The starting design is a 92-residue minibinder that lays its first helix across a largely helical surface of an F-box domain-containing protein from flowering plants (Mesangiospermae).

Target sequence, possibly one domain of the protein: MGASLSSQTEGTNRTGMRPGLGDIPEGCLACVFMNLTPPEICNLARLNRAFRGAASSDSIWVKKLPTNYQDLLNLLPPERYQNMSKKDIFALLSRPVPFDDGYKEVWLDRVTGRVCMAISAKGMAITGIDDRRYWNRVSTEESRFDINIITFRC

Starting binder sequence: DLDVTLASGAGVRTVTVRIPGDDDDDTGTLTITAVKSDDHLTLDADSTLPTDAVIIAVLLVLARLLDQPDYDDVVQITVRHRGETVTLRRRR

Computed backbone of the complex, before any changes:
Amino acid sequence: MGASLSSQTEGTNRTGMRPGLGDIPEGCLACVFMNLTPPEICNLARLNRAFRGAASSDSIWVKKLPTNYQDLLNLLPPERYQNMSKKDIFALLSRPVPFDDGYKEVWLDRVTGRVCMAISAKGMAITGIDDRRYWNRVSTEESRFDINIITFRC
Amino acid sequence: DLDVTLASGAGVRTVTVRIPGDDDDDTGTLTITAVKSDDHLTLDADSTLPTDAVIIAVLLVLARLLDQPDYDDVVQITVRHRGETVTLRRRR
């Protein structure tokens, strides 16, 4: 389809004749970003306006989010995320989300997108931090998050 | 996806990229030479591959380099390919 804006002046005639690094097709950018980690994507997004635009695509960021990311969002009021892009949702969930009266936090690892949880010692039965029965019970009770890493805090 | 080998010395890195699936006549290699001087990074791509494949490979290499601590101070990036030069500036 033609121009989406009335002032499409600088890119069209040069893009057609010289597909250089400044005129990279969006499909090529999507291919690149699908193979990069979130920090690597952000590093490229800072270099060029076209890179920044392509790096914000939901189709890329939905692949960086865990399949169960909605379960993490359900810990937050819907108004915190309801109009966010998938990129912004990834950034939101990369910060700890407290739950269970603040005794637990869950977040995404910024590089891998893996789900991490921290559990406060205050929220544990007084049986010791190495109690495998407690650890197994937490893993079962919070299975909806598909947790990859659990950390205990004093 | 990319088979990347880094060779380094005195601020020079050479990356050899092999792209699977283009092995009909053994022309599926691309050499990217990365030279860092102060806050300026130059990548020179030497390849017979199609331009879109070179662009993809250069961007993947660049993203990997900029993620390394040695490149945290890079502000300006120059990419050369087939006599064309593009300058990119990192926001800081």

The binder's helix presents Ile55, Ile56, Leu59, Leu60, Leu62, Ala63 and Leu66 to a mostly hydrophobic patch that includes the target's Leu21, Ile24, Cys28, Val32, Leu36, Leu44, Leu47 and Phe51. Near the helix's end, binder Arg64 and Asp67 meet target Glu40. The binder's fifth and sixth strands add contacts with target Leu21 and Leu47.

All structures and binding effects described here are computed predictions, not experimental measurements. Each design is made from and compared with the reference, the best design up to that point. Mutations are always in the binder.

## Design 1: position 84

Glu84→Tyr weakens predicted binding. In the reference, this sixth-strand glutamate only grazes target Arg18 and Gly20. The model cannot place the mutant with confidence, and such marginal contacts do little to explain the loss.

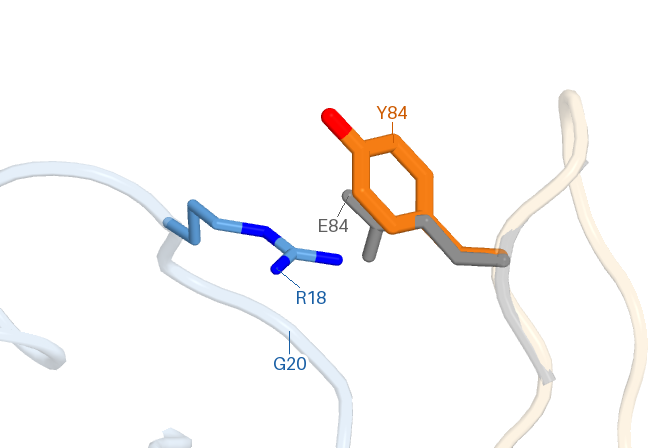
Glu84→Tyr overlaid on the reference pose near target Arg18 and Gly20, with the old side chain gray, the new one orange and target residues blue. In every panel, a dashed line is a polar contact in that particular model; some don't hold up in repeat predictions, and the text doesn't count them.

## Design 2: positions 62 and 89

With Leu62→Phe and Arg89→Glu, predicted affinity decreases. The helix's Leu62 rests against target Leu44 and Leu47, while Arg89 just brushes target Arg46 and Leu47. No reliable pose emerges. The ring may crowd the leucines, but its effect cannot be separated from the charge reversal.

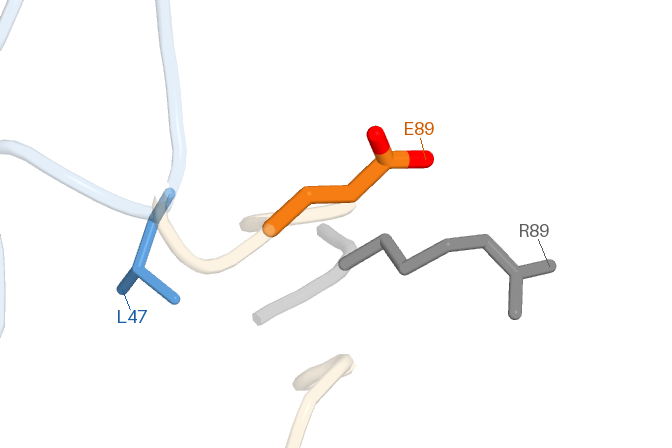
Arg89→Glu overlaid on the reference pose beside target Leu47.

## Design 3: position 64

Arg64→Lys makes the binder more likely to bind, by the model. Arginine forms a salt bridge with target Glu40, packs against it and hydrogen-bonds to the backbone of target Asn35. Lysine keeps only the salt bridge, which suggests that the positive charge is what matters, though the contacts do not explain the gain. This design becomes the reference.

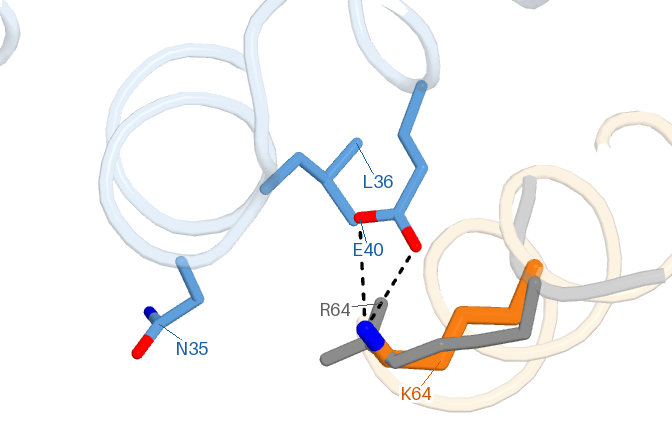
Arg64→Lys with target Asn35, Leu36 and Glu40.

## Design 4: positions 31 and 91

Predicted binding is weaker with Thr31→Gln and Arg91→Gln. Binder position 31 has no lasting target contact in either form. At loop position 91, glutamine preserves the packing and backbone hydrogen bond with target Arg46 and removes a positive charge near target Arg49 and Arg52. That looks helpful, so the contacts leave the decline unexplained.

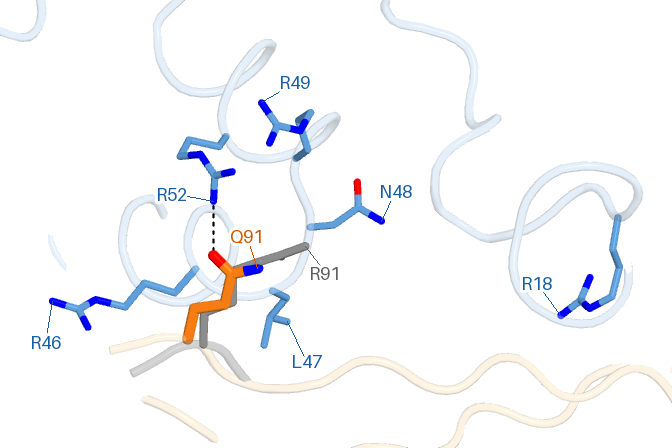
Arg91→Gln with target Arg46, Arg49 and Arg52.

## Design 5: position 55

Ile55→Leu lowers predicted affinity. The helix's isoleucine lies against target Ile24, whereas the leucine variant has no dependable pose. The two side chains are isomers, so the position of the branch may matter more than hydrophobicity alone.

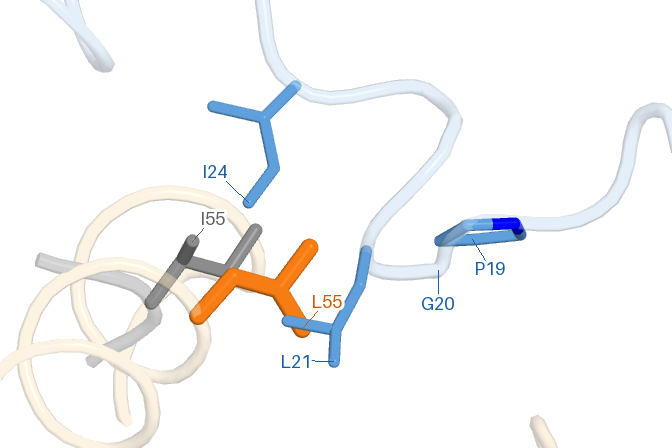
Ile55→Leu near target Leu21 and Ile24.

## Design 6: position 60

For Leu60→Ile, predicted affinity increases. Isoleucine retains leucine's contacts with target Val32 and Leu36 and also reaches target Asn35. One turn along the helix, binder Ala63 gains a backbone hydrogen bond to target Asn43. Branching closer to the backbone may let the helix settle more snugly. The reference now carries Ile60 and Lys64.

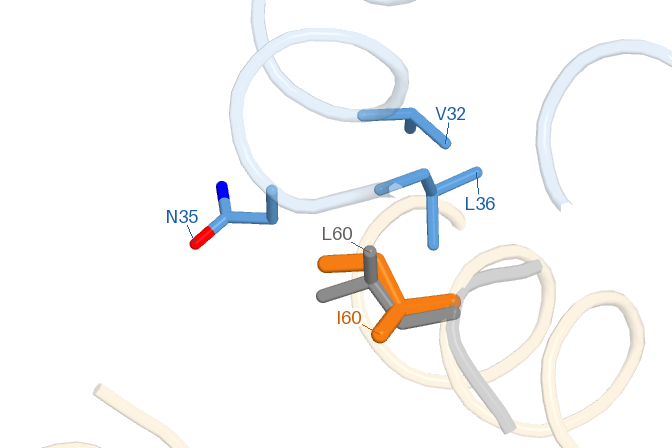
Leu60→Ile with target Val32, Asn35 and Leu36, the old binder overlaid on the new pose.

## Design 7: position 66

Leu66→Phe leaves the binder far less likely to bind, by the model. Leucine fits against target Asn43 and Leu47 near the end of the binder's helix. With phenylalanine the placement becomes uncertain, perhaps because a broad, rigid ring cannot use the same space.

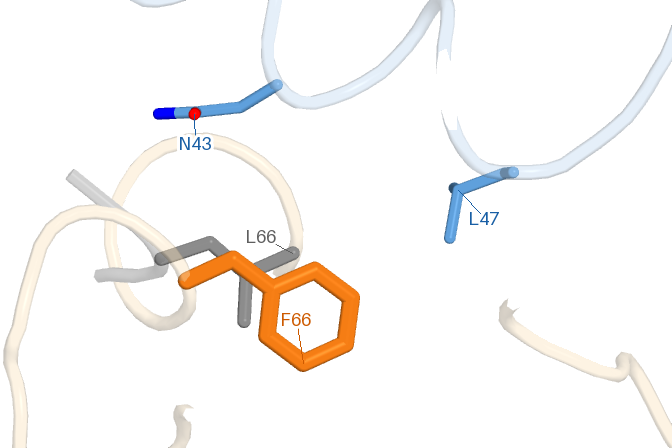
Leu66→Phe beside target Asn43 and Leu47.

## Design 8: positions 59 and 84

Together, Leu59→Val and Glu84→Asp make predicted binding much weaker. Leu59 reaches from mid-helix to target Val32 and Phe51, while Glu84 has no persistent contact in this reference. The variant lacks a trustworthy pose. Valine may be too short for the hydrophobic patch, although neither mutation is tested alone.

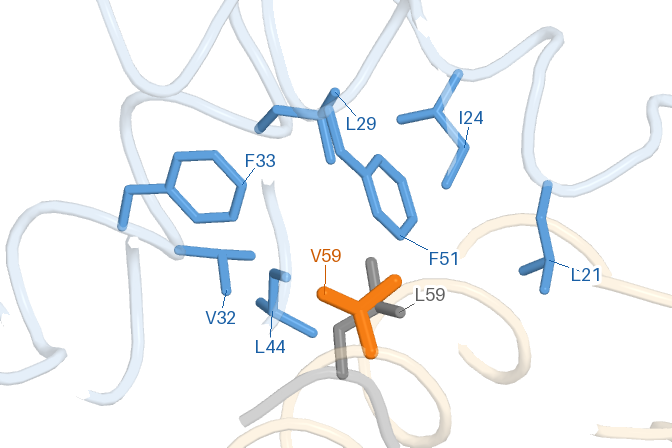
Leu59→Val among target residues including Ile24, Val32 and Phe51.

## Design 9: position 81

His81→Tyr leaves predicted affinity about the same. Neither side chain at this fifth-strand position makes sustained contact with the target, which is consistent with a neutral exchange. The reference keeps histidine.

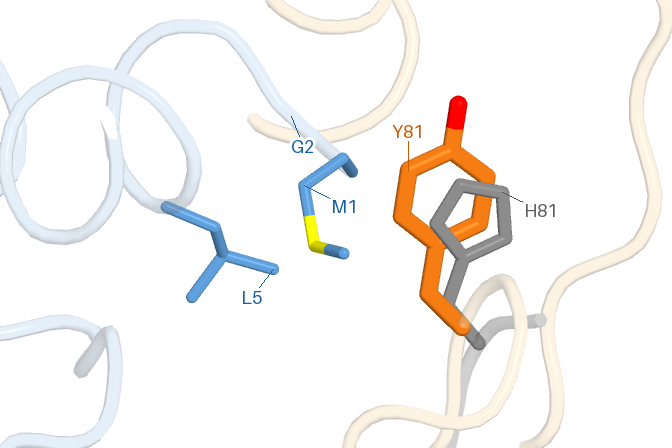
His81→Tyr with target Met1, Gly2 and Leu5.

## Design 10: positions 2 and 91

Predicted binding is stronger with Leu2→Tyr and Arg91→Gln. Leu2, in the binder's N-terminal loop, has no stable target contact, but tyrosine packs against target Cys31 and Asn35 and forms a backbone hydrogen bond to Asn35. Gln91 keeps the backbone hydrogen bond with target Arg46, gives up the packing there and removes a like charge near target Arg52.

The pose also shifts. Added contact and reduced repulsion could both contribute, and both mutations enter the reference.

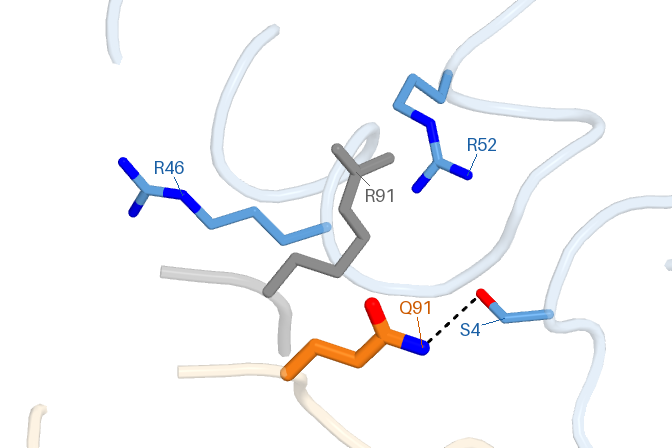
Arg91→Gln with target Ser4, Arg46 and Arg52.

## Design 11: positions 56 and 88

Combining Ile56→Thr and Leu88→Ile sharply decreases predicted affinity. In the helix, threonine still touches target Cys31 and Val32 but loses Cys28. On the sixth strand, residue 88 trades target Leu21 for Leu47. The pose moves, and binder Arg90 loses its packing on target Leu47. Either mutation could be disturbing the fit.

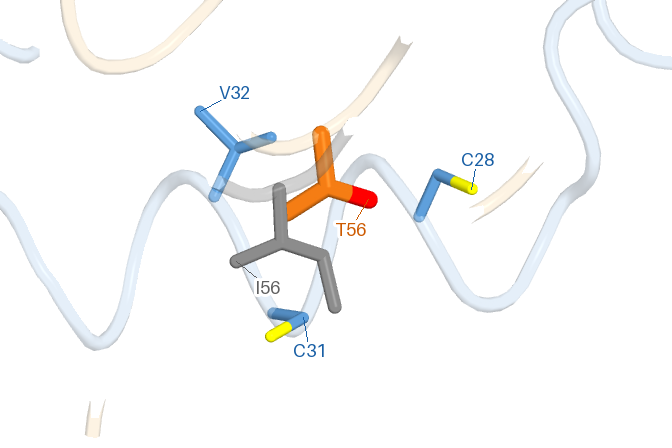
Ile56→Thr with target Cys28, Cys31 and Val32.

## Design 12: position 56

Ile56→Thr alone weakens predicted binding, though less than the pair does. The contact with target Cys28 again disappears while those with Cys31 and Val32 remain. A shorter side chain bearing a hydroxyl probably suits this nonpolar surface poorly. The comparison also suggests that Leu88→Ile adds to the loss in the preceding design.

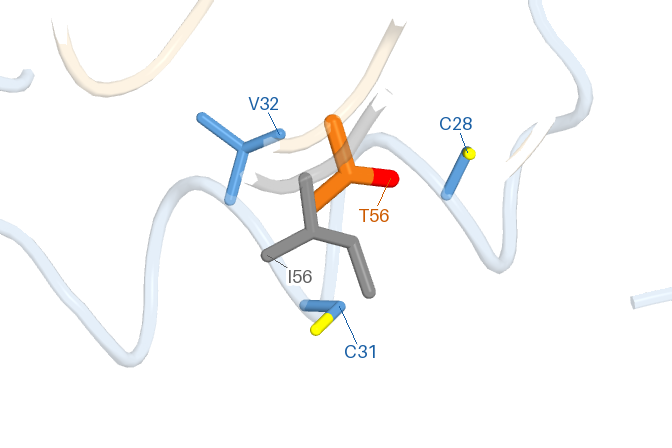
The single mutation Ile56→Thr beside target Cys28, Cys31 and Val32.

## Design 13: positions 52 and 88

By the model, a binder with Asp52→Arg and Leu88→Ile is much less likely to bind. In the reference, Asp52 touches target Cys28 from the start of the helix, and Leu88 lies on target Leu21. The mutant's pose is unresolved. Ile88 again accompanies a large loss, but the longer, oppositely charged residue at 52 may share responsibility.

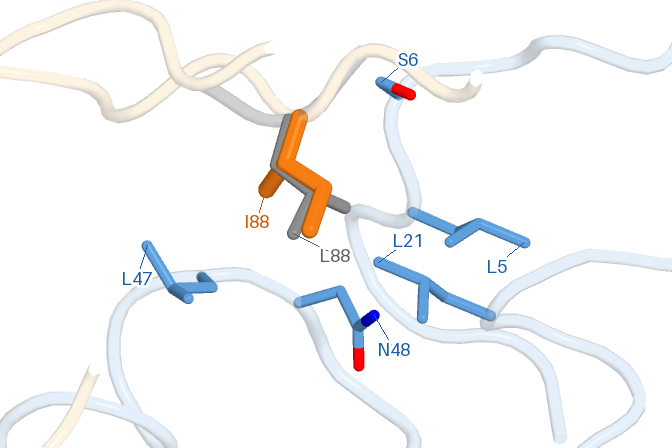
Leu88→Ile overlaid on the reference pose near target Leu21, Leu47 and Asn48.

## Design 14: position 37

Predicted affinity decreases with Ser37→Asp. This third-strand position has no regular contact with the target before or after, so the interface contacts offer no explanation.

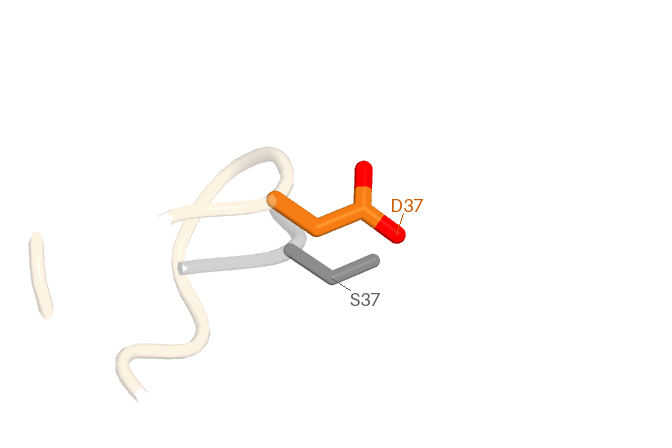
Ser37→Asp, with no target residue close enough to be drawn.

## Design 15: position 90

Arg90→Lys gives weaker predicted binding. The loop arginine packs against target Leu47, which lysine hardly reaches, and binder Leu62 and Leu66 lose their contacts with that leucine too. Since the charge is unchanged, arginine's length and flat guanidinium group may be what holds this cluster together.

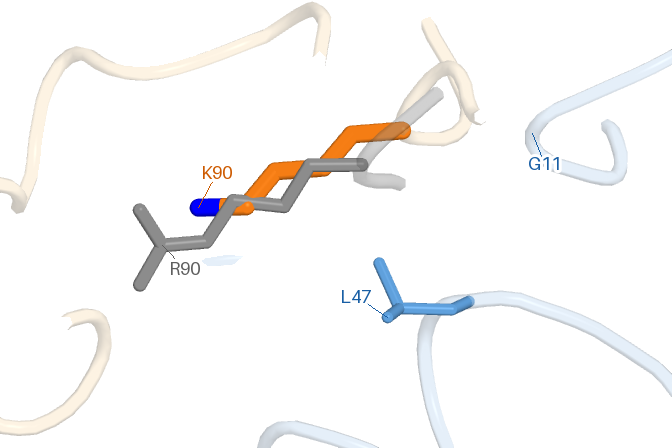
Arg90→Lys with target Gly11 and Leu47, the old binder overlaid on the new pose.

## Design 16: position 60

With Ile60→Val, predicted affinity falls steeply. Valine keeps target Val32 and Leu36 but falls short of Asn35, and binder Tyr2 also stops packing on that residue. Valine branches like isoleucine and leucine matches it in size, yet both fare worse, so this position appears to need shape and reach together.

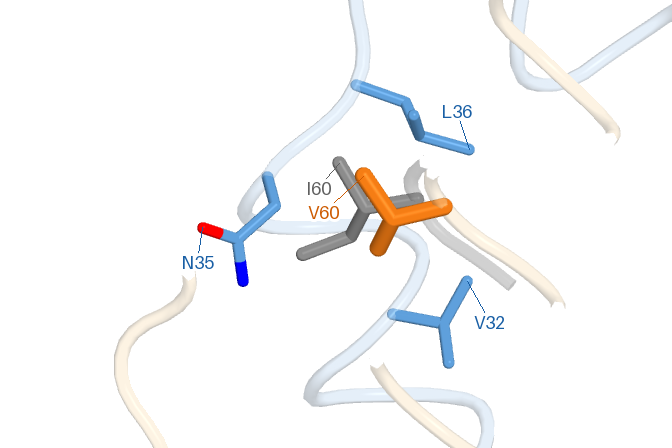
Ile60→Val with target Val32, Asn35 and Leu36.

## Design 17: positions 59 and 66

Leu59→Ile with Leu66→Gly produces much weaker predicted binding. The reference leucines cover target Val32 and Phe51, and Asn43 and Leu47, respectively; the variant cannot be positioned reliably. Glycine removes a packing side chain and tends to destabilize helices, while isoleucine changes the shape at 59. Their shares of the loss are unknown.

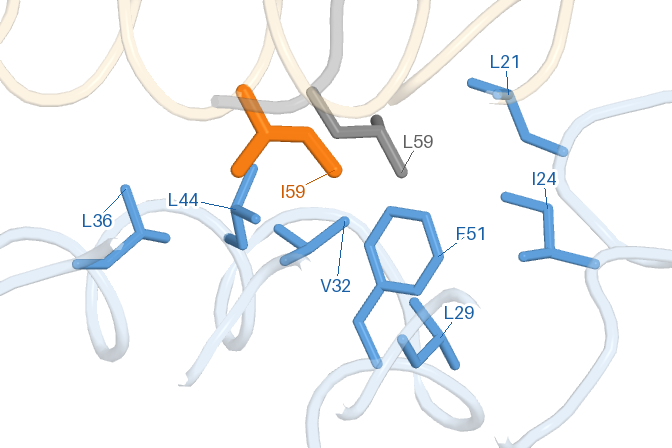
Leu59→Ile overlaid on the reference pose among target residues including Val32, Leu44 and Phe51.

## Design 18: position 2

After Tyr2→Met, the binder is less likely to bind, by the model. Tyrosine's packing on target Cys31 and Asn35 and its hydrogen bond vanish, and methionine finds no steady partner, much like the original leucine. This suggests that tyrosine offers something a flexible hydrophobic chain does not, and that it contributes to the gain in design 10.

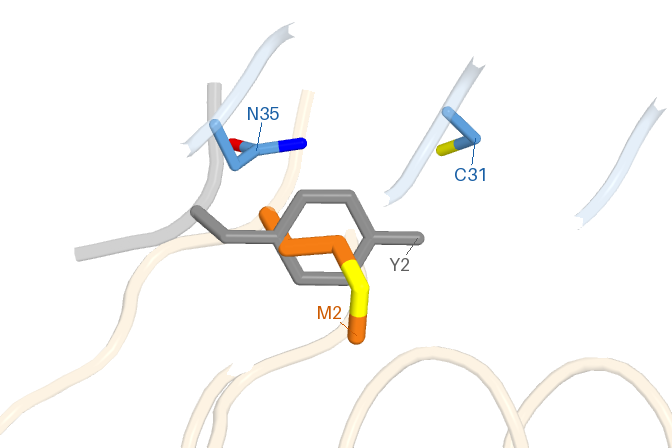
Tyr2→Met beside target Cys31 and Asn35.

## What the predictions favor

The best design overall is design 10, which carries Leu2→Tyr, Leu60→Ile, Arg64→Lys and Arg91→Gln. Its predicted binding is much stronger than that of the starting design, and its interface is modelled with confidence.

Final binder sequence: DYDVTLASGAGVRTVTVRIPGDDDDDTGTLTITAVKSDDHLTLDADSTLPTDAVIIAVLIVLAKLLDQPDYDDVVQITVRHRGETVTLRRQR

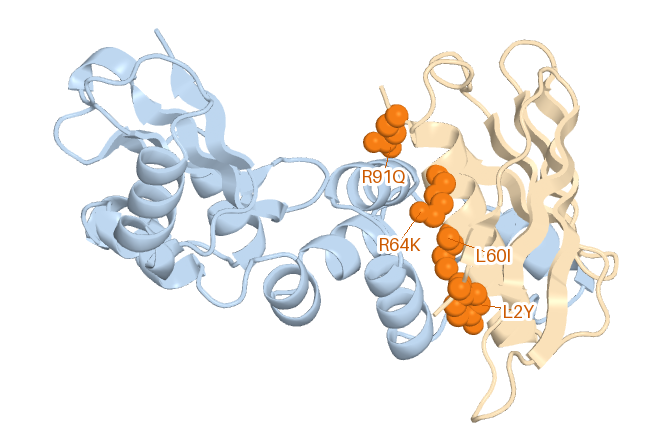
The final complex, with the target pale blue, the binder pale orange and side chains that differ from the start shown as orange spheres.

The predictions favor a helix with precisely shaped aliphatic side chains. Binder Ile55 meets target Ile24, Ile56 covers target Cys28, Cys31 and Val32, and Ile60 spans target Val32, Asn35 and Leu36. Leucine suits binder position 66, against target Asn43 and Leu47. Leucines at 59, 62 and 88 are also best retained, although they are only changed in paired mutations.

Around this core, the model prefers binder Tyr2 against target Cys31 and Asn35, Lys64 paired with target Glu40, and Arg90 on target Leu47. Binder position 91 bonds to target Arg46 through its backbone and accommodates neutral glutamine, whose own benefit is not established.

The changes to avoid, by these predictions, are a shorter or more polar residue at 56, a shorter one at 60, and aromatic bulk at 66. Even conservative exchanges, such as leucine at 55 or lysine at 90, lower predicted affinity: this target appears to favor a particular side-chain shape as well as the appropriate hydrophobicity or charge.